# A nanobody against a helix-turn-helix protein

The target is a helix-turn-helix domain-containing protein from Eubacteriales, possibly just one domain of it.

Target sequence: MYYDAIETGRRIQKLRKGKGLTQEQLASLLKVTDRHIRSVESGERNASIDLLVSLSDIFNVSLDYLILGKQTRKQMKEEIHAMLENLSAMVERL

Starting nanobody, numbered sequentially along the chain: QVQLVESGGGLVQVGGSLRLSCVVSGSISSNDILGWYRQAPGKRREMVADIISERYIAYAGSVKGRFTISRDNAKKTSYLQMNNVKPEDTGVYYCRLGFSTSYWGQGTQVTVSS

Computed backbone of the complex, before any changes:
């Protein structure tokens, strides 16, 4: 297993969008610039360990998921729940 | 269905204090983002404060040191404590929930008078 900055960035972006956050809003919460978040999400820059720990905390996901894409049964259940909530919201909007 | 209801707005004198509350109906998690935004007449809605937890709080520069955001997860409520208010704080204050999409309250008017 190796670190893939592009795939880690895509996972971060998916999680951010799932919380309804703009890059600027996430950056403000993490005390970094919105340019830095954009660079990490695109894979242009590697996320620092401190940033990954904060993202793990904010999004309630493991570092293994962020860094390597490894999902536990718990993470799969949480992702399925999020998908169900999205589908419910879409149905309510007709 | 998620609904947000703001309360606590009203008239306040310059230098005074006001506490806004936002009650969220429906399911929220401790990791959902709650926020307060405001809109003055003729201006864009602007962020005032966002909170996930005591560790992850953001404030607009114009309110830092004067306003405090907090949340009570048991009551599904976010609070905005507004201290040392200024005329430029006048506007409609909206509660926001960051979920797969953003949910907004109807707004509560805050008017700062001299």
């Amino acid at each position: 297993m190796y670190y893939d900055a592009i795939e880690t960035g895509r996972r971060i972006q998916k999680l951010r969008k799932g919380k309804g956050l703009t890059q600027e809003q996430l950056a403000s919460l993490l005390k970094v610039t919105d340019r830095h978040i954009r660079s990490v999400e695109s894979g242009e820059r590697n996320a620092s360990i401190d940033l990954l720990v904060s993202l793990s905390d904010i999004f309630n996901v493991s570092l293994d998921y962020l860094i390597l894409g490894k999902q536990t049964r718990k993470q799969m259940k949480e992702e399925i729940h999020a998908m169900l909530e999205n589908l419910s919201a879409m149905v309510e909007r007709l | 269905q998620v609904q947000l209801v703001e309360s606590g707005g009203g008239l306040v004198q310059v230098g005074g204090s006001l506490r806004l509350s936002c009650v969220v109906s429906g399911s929220i998690s401790s990791n959902d983002i709650l926020g307060w935004y405001r809109q003055a007449p003729g201006k864009r809605r602007e962020m005032v404060a966002d909170i996930i937890s005591e560790r992850y709080i953001a404030y607009a520069g114009s309110v830092k040191g004067r306003f405090t955001i907090s949340r009570d997860n048991a009551k599904k409520t976010s609070y905005l404590q507004m201290n040392n208010v200024k005329p430029e704080d006048t506007g409609v204050y909206y509660c926001r929930l960051g979920f797969s999409t953003s949910y907004w309250g109807q707004g509560t008017q805050v008017t700062v008078s001299s």

All structures and binding effects described here are computed predictions, not measurements.

## CDR3 and the loop at target Gly20

Trial 1 makes p.Gly98Leu in the binder's CDR3, and the variant ranks about level with the starting design. Gly98 only grazes target Lys19, whereas leucine reaches the loop just beyond that helix and rests against target Gly20 and Leu21. Binder Phe99 also gains contact with target Asn86. However, the binder loses the salt bridge from Asp32 to target Lys19 and the hydrogen bonds from Tyr37 to target Gln25 and from Arg96 to the target Gly20 backbone. The gains and losses may simply cancel. The starting design remains the current lead.

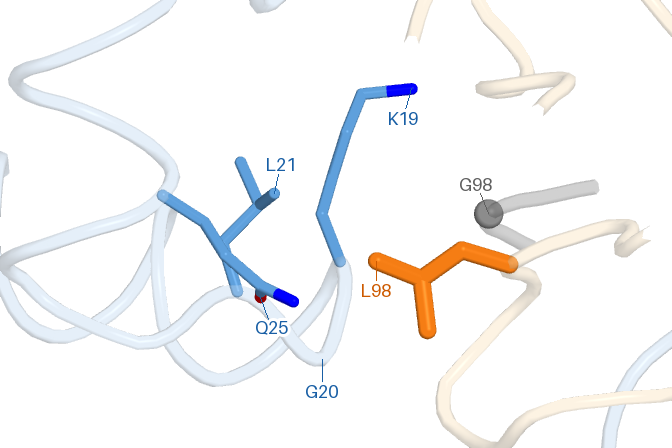
Binder p.Gly98Leu beside target Lys19, Gly20, Leu21 and Gln25, with the old side chain gray, the new one orange and target residues blue. Each close-up shows one of several predicted models, with close polar atoms joined by dashes; the text counts only contacts that most of the models share.

Trial 2 makes p.Ser100Gly, also in CDR3, and predicted affinity is essentially unchanged. Ser100 forms a backbone-to-backbone hydrogen bond with target Gly18 and another hydrogen bond with target Asn86. Glycine keeps the first, which needs no side chain, and gives up the second, apparently at little cost. The current lead stays as it is.

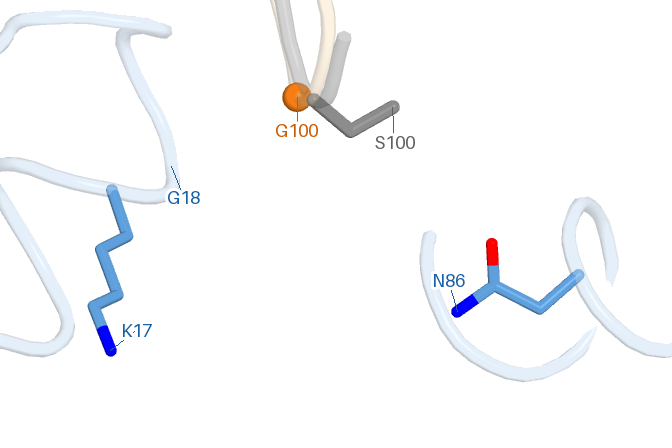
Binder p.Ser100Gly with target Lys17, Gly18 and Asn86.

Trial 3 combines the two as p.Gly98Leu/p.Ser100Gly, and this variant scores above the starting design. The binder shifts on the target. Leu98 again lies against target Gly20 and Leu21, but the backbone of residue 100 now bonds to that of target Lys19 instead of Gly18. Its bond to target Asn86 goes, as do the binder's Asp32 salt bridge and Arg96 hydrogen bond. Glycine allows backbone angles that other residues resist, and may let CDR3 settle around the new leucine. Two mutations that are neutral separately can thus help together. The pair becomes the current lead.

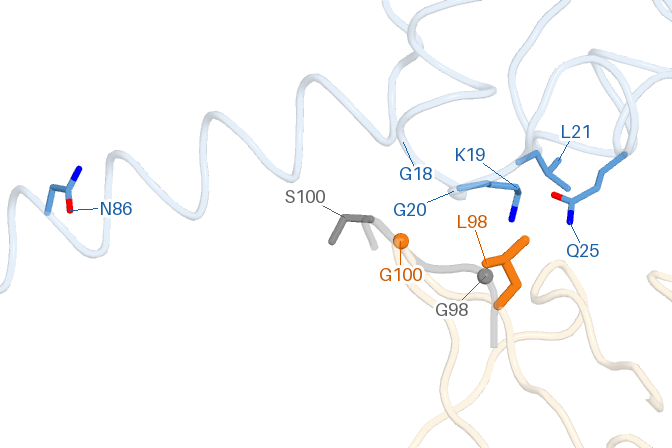
Binder p.Gly98Leu/p.Ser100Gly with target Gly18, Lys19, Gly20, Leu21, Gln25 and Asn86.

Trial 4 adds p.Phe99Leu, between those two positions, and predicted affinity rises. In this pose both phenylalanine and leucine merely brush target Lys19, so the contacts do not explain the gain. A smaller side chain may be easier for the loop to accommodate. Leu99 joins the current lead.

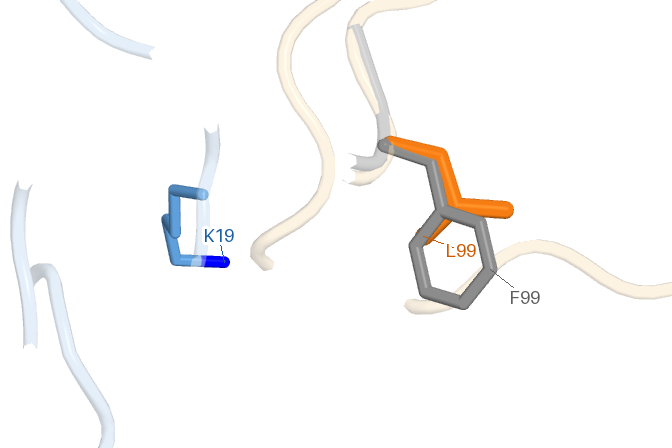
Binder p.Phe99Leu near target Lys19.

## The CDRs around target Leu21 and Leu29

Trial 5 introduces p.Ile33Val/p.Ser102Ala, giving a better predicted binder than the current lead. In CDR1, valine keeps the hydrophobic contact that isoleucine makes with target Leu21, using one carbon fewer. Residue 102, in CDR3, has no lasting contact with the target as either serine or alanine. Elsewhere, framework Tyr37 gains a hydrogen bond to target Gln25, and binder Leu98 lets go of target Gly20. A slightly closer fit is plausible, but neither mutation is tested alone, so neither can take the credit. Both are carried forward.

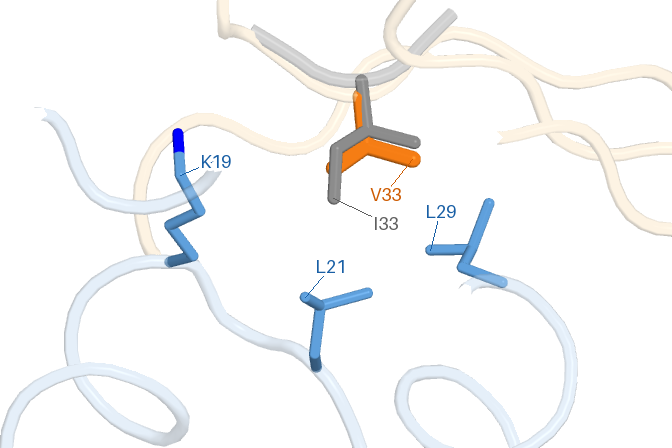
Binder p.Ile33Val with target Lys19, Leu21 and Leu29.

Trial 6 tests p.Asp50Met/p.Gly100Gln, which ranks lower than the current lead. In CDR2, Asp50 hardly reaches target Gln25 and Leu29, while the long, nonpolar methionine lies against both. Yet binder Ile52 loses its own contact with Leu29, so one hydrophobic contact may just be replacing another. In CDR3, Gln100 lacks glycine's backbone bond to target Lys19 and only skims Lys17 and Gly18. Either change could be responsible, and neither is kept.

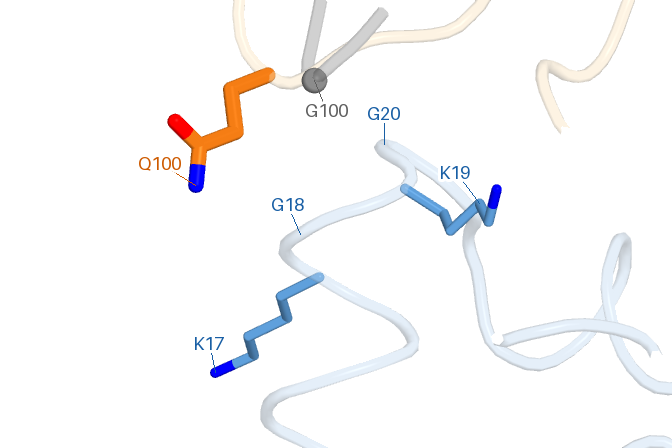
Binder p.Gly100Gln with target Lys17, Gly18, Lys19 and Gly20.

With p.Val33Phe/p.Gly100Tyr, in trial 7, predicted affinity falls steeply. The model cannot place this binder reliably, so there are no new contacts to read. In the current lead, Val33 touches target Leu21 and Gly100 comes close enough to bond with the target Lys19 backbone. Aromatic rings may be too bulky at one or both sites, and the pair is discarded.

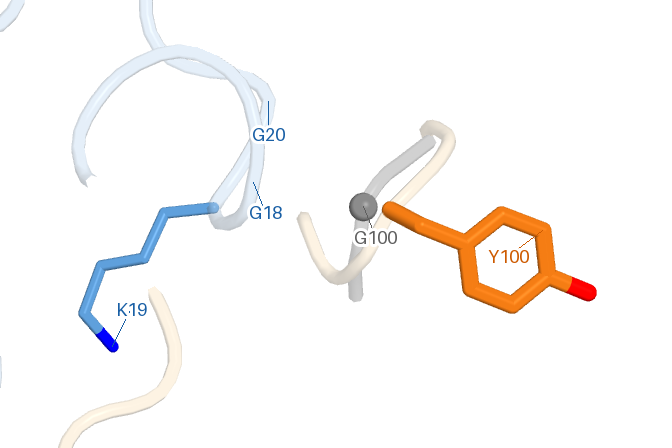
Binder p.Gly100Tyr, laid onto the earlier design's pose, with target Gly18, Lys19 and Gly20.

Trial 8 makes p.Ile57Val/p.Leu98Glu, and the variant scores far below the current lead. In CDR2, Val57 preserves the backbone hydrogen bond to target Lys31. In CDR3, Glu98 leaves target Leu21 and lies against Lys19 and Gly20, though it forms no salt bridge with the lysine. Binder Ile52 also loses target Leu29. A carboxylate is a poor substitute for leucine beside a hydrophobic residue, which makes Glu98 the more obvious suspect, although the trial does not separate the two mutations. Both are dropped.

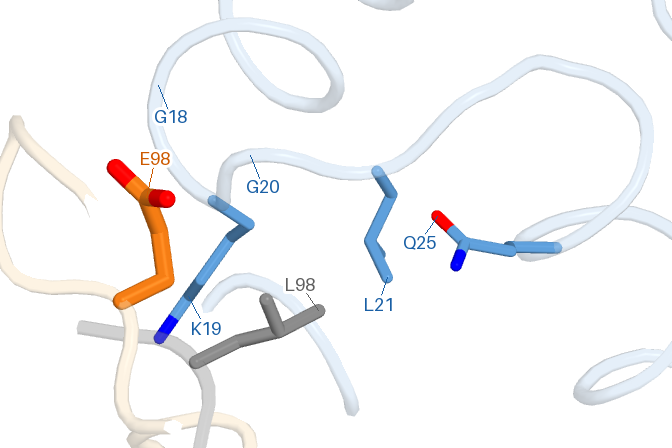
Binder p.Leu98Glu with target Gly18, Lys19, Gly20, Leu21 and Gln25.

## The backbone of target Lys19 and the stretch from Ser28 to Lys31

Trial 9 restores the original serine with p.Gly100Ser, and the result is less likely to bind, by the model. The backbone hydrogen bond to target Lys19 disappears, leaving Ser100 in only glancing contact with target Gly18, Lys19 and Gly20. Binder Leu98 regains target Gly20, evidently without making up the difference. Serine and glycine are interchangeable in the starting design, so the preference for glycine seems to depend on its surroundings, probably the pose adopted with Leu98. The current lead keeps Gly100.

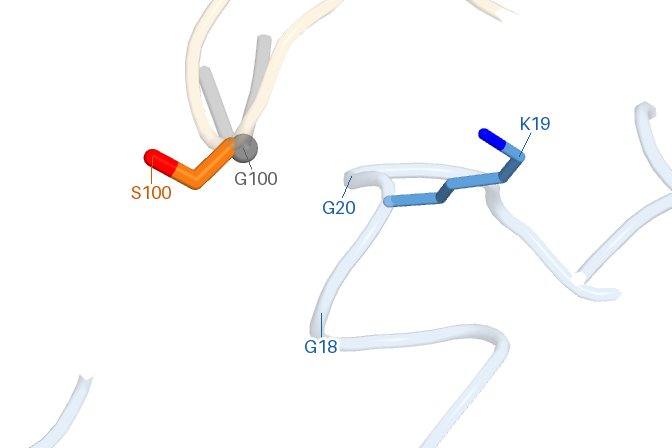
Binder p.Gly100Ser with target Gly18, Lys19 and Gly20.

Trial 10, p.Ala58Met/p.Gly100Tyr, yields a much poorer predicted binder. No trustworthy arrangement of the complex emerges. In the current lead, the methyl group of CDR2 Ala58 sits against target Ser28 and Leu29, where methionine may not have room. Tyr100 could equally disrupt the backbone contact with target Lys19, so the loss cannot be assigned to either one. Neither is retained.

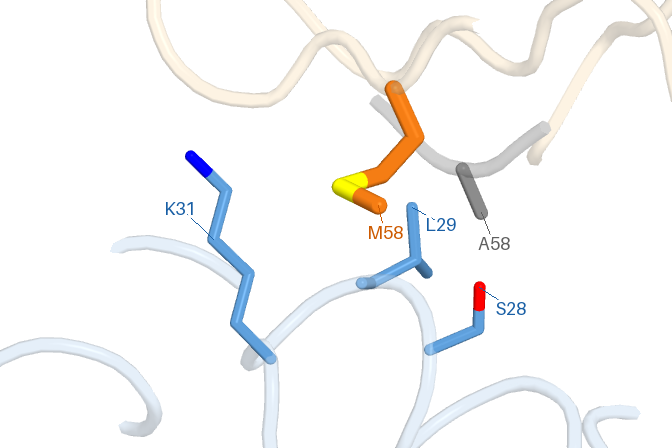
Binder p.Ala58Met with target Ser28, Leu29 and Lys31.

In trial 11, p.Val33Leu/p.Ile57Asn ranks far lower than the current lead. The binder moves, and Leu33 meets target Lys19 instead of Leu21. Asn57 loses the backbone bond to target Lys31 and only brushes Leu29. Its neighbors also come away, binder Tyr56 from target Leu30 and binder Ala58 from target Leu29. Both mutations replace a beta-branched residue, a type that favors extended backbone, and either might alter how its CDR is presented. The current lead is unchanged.

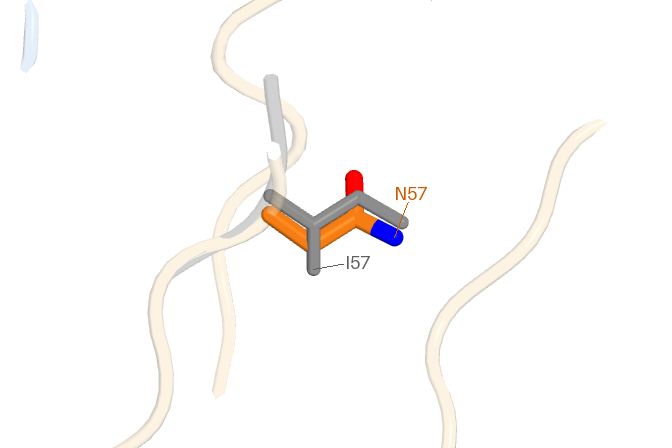
Binder p.Ile57Asn, with the old binder laid onto the new pose and no target residue close enough to draw.

## Charged and small side chains near target Lys19, Gln25 and Asp57

Trial 12 makes p.Asp32Asn/p.Arg55Tyr, and predicted affinity drops sharply. In CDR1, residue 32 is only in marginal contact with target Lys19 before and after. In CDR2, Arg55 forms a salt bridge with target Asp57, whereas the uncharged tyrosine finds no steady partner. That lost ion pair is the clearest change, but removing a negative charge near Lys19 may matter too. Both charged residues stay in the current lead.

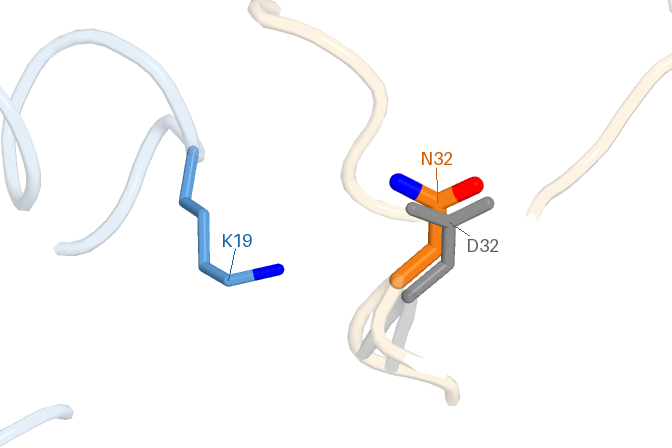
Binder p.Asp32Asn near target Lys19.

Trial 13 tries p.Ala58Pro/p.Gly100Tyr, which is far less likely to bind, by the model. Again the binder has no dependable placement. Proline restricts the backbone and removes its amide hydrogen, which could disturb both the fit against target Ser28 and Leu29 and the adjacent bond from binder Ile57 to target Lys31. Tyr100 has now accompanied a large loss with three different partners, which casts suspicion on it without clearing any of them. The pair is rejected.

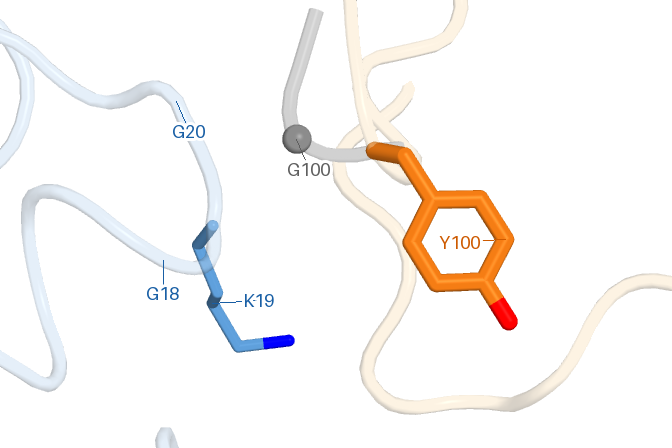
Binder p.Gly100Tyr, laid onto the earlier design's pose, with target Gly18, Lys19 and Gly20.

Trial 14 makes p.Arg96Val at the base of CDR3, and it scores below the current lead. Arg96 only grazes target Gln25, and valine makes no sustained contact at all. So small a change in contacts hardly explains the loss. The arginine may support the shape of CDR3 or contribute through its charge, and it stays.

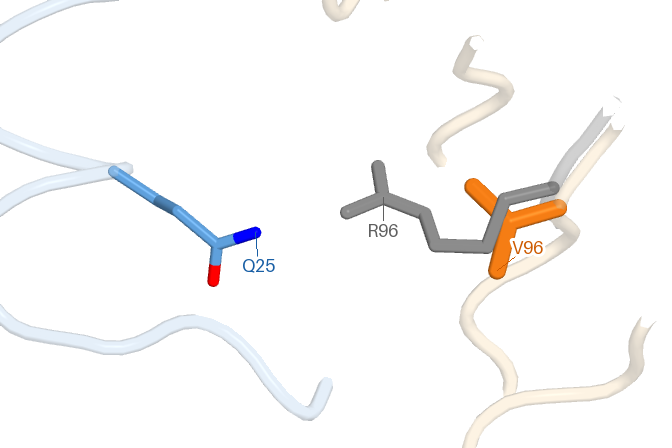
Binder p.Arg96Val near target Gln25.

## CDR2 and the helix from target Ser54 to Ile58

Trial 15 changes two CDR2 residues with p.Tyr56Val/p.Ala58Met, and the variant ranks far lower. The model settles on no reliable complex. In the current lead, Tyr56 spans target Leu30, Ser54, Asp57 and Ile58 and hydrogen-bonds to Asp57. Valine has neither that reach nor a polar side chain, while methionine may crowd target Ser28 and Leu29. Their separate effects are unknown, and both are set aside.

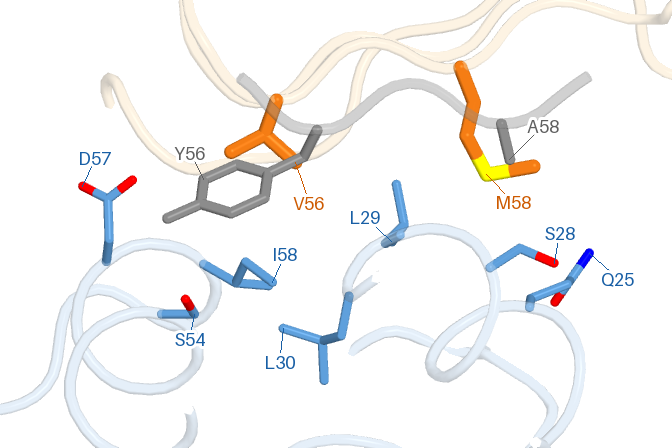
Binder p.Tyr56Val/p.Ala58Met with target Gln25, Ser28, Leu29, Leu30, Ser54, Asp57 and Ile58.

Trial 16, p.Tyr56Trp/p.Ile57Val, gives a poorer predicted binder than the current lead. Tryptophan still touches target Leu30, Ser54 and Ile58 and still hydrogen-bonds to Asp57, trading its packing against that aspartate for contact with Leu29. Val57 keeps the backbone bond to target Lys31. With so much preserved, the contacts give no clear reason for the loss. The larger ring may fit less comfortably, or isoleucine may support CDR2 better than valine. Neither mutation is adopted.

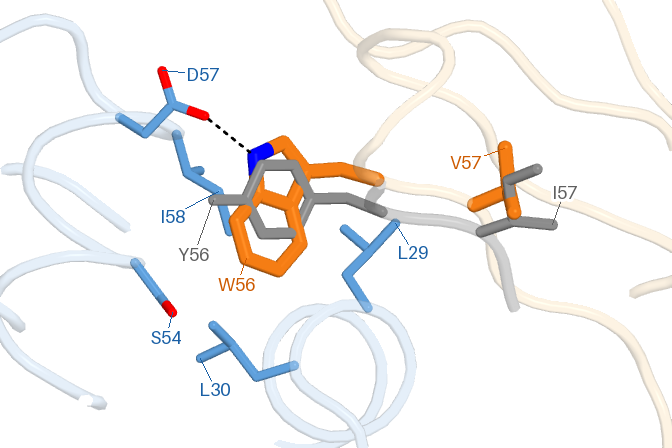
Binder p.Tyr56Trp/p.Ile57Val with target Leu29, Leu30, Ser54, Asp57 and Ile58.

## The patch around target Leu21

Trial 17 makes p.Leu98Gln alone, and predicted affinity falls. Leucine rests on target Leu21, whereas glutamine, similar in size but polar, touches Gly20 instead. Glu98 in trial 8 also leaves Leu21, and this single mutation strengthens the inference that the hydrophobic contact matters in this pose. Leu98 is retained.

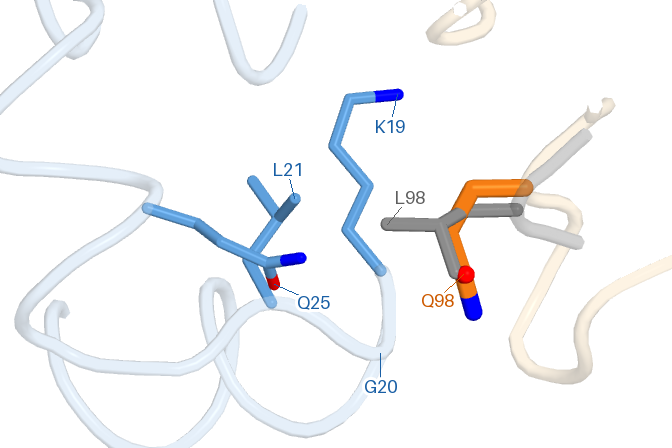
Binder p.Leu98Gln with target Lys19, Gly20, Leu21 and Gln25.

Trial 18 tests p.Val33Met/p.Leu98Gln, and it scores below the current lead. Met33 keeps valine's contact with target Leu21 and extends to Leu29. Gln98 lies against target Gly20 and hydrogen-bonds to its backbone, but again gives up Leu21. Since Gln98 alone already lowers the ranking, the methionine need not be harmful, but the added contacts do not rescue the design. The pair is not kept.

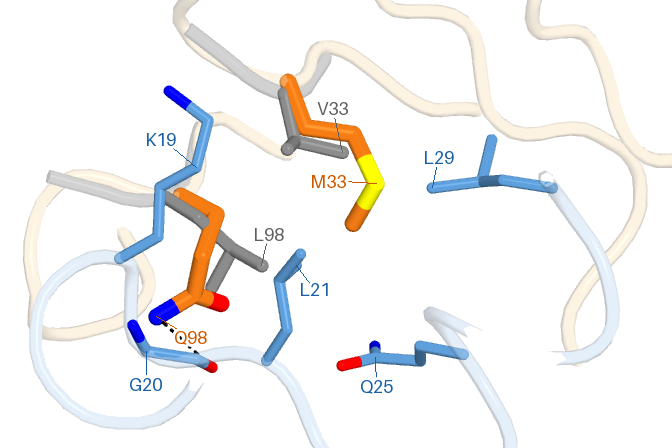
Binder p.Val33Met/p.Leu98Gln with target Lys19, Gly20, Leu21, Gln25 and Leu29.

## What the target asks of a binder

The best design overall comes from trial 5 and carries p.Ile33Val/p.Gly98Leu/p.Phe99Leu/p.Ser100Gly/p.Ser102Ala. It ranks far higher than the starting design, and its interface is predicted with moderate confidence.

Final sequence: QVQLVESGGGLVQVGGSLRLSCVVSGSISSNDVLGWYRQAPGKRREMVADIISERYIAYAGSVKGRFTISRDNAKKTSYLQMNNVKPEDTGVYYCRLLLGTAYWGQGTQVTVSS

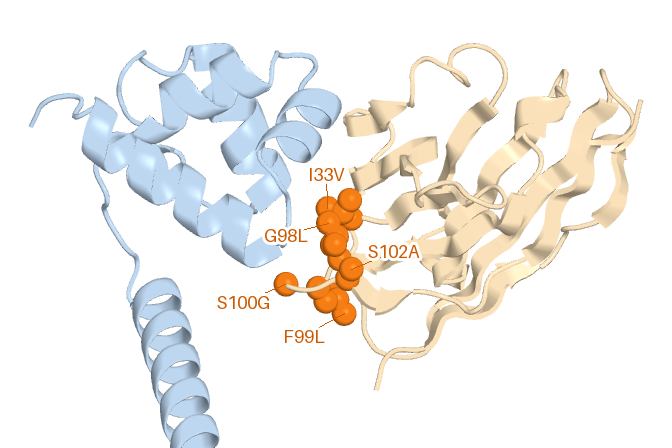
The whole final complex, with the target pale blue, the binder pale orange and the side chains that differ from the start shown as orange spheres.

The predictions favor a binder that covers two hydrophobic patches. Target Leu21 is met by compact aliphatic side chains, binder Val33 and Leu98. Target Leu29, Leu30 and Ile58 are covered by CDR2, with aliphatic Ile52, small Ala58 and aromatic Tyr56, which also hydrogen-bonds to target Asp57.

Polar contacts surround these patches. Binder Arg55 offers a positive charge to target Asp57, binder Asn31 bonds with target Lys19 and Asp57, and binder Tyr37 bonds with target Gln25. Backbone hydrogen bonds join binder Ile57 to target Lys31 and binder Gly100 to target Lys19. The predictions favor glycine at 100 alongside leucine at 98, and also Leu99 and Arg96, although those two make little direct contact.

They disfavor polar residues at binder position 98 and, in this pose, even a small side chain at 100. Evidence from paired mutations, which is less certain, also argues against an aromatic ring at 33, methionine or proline at 58, replacing Tyr56 or Ile57, and removing the charges at 32 and 55. Extra contacts alone do not reliably raise predicted affinity against this target, especially when they come at the expense of the Leu21 patch or the backbone bond to Lys19.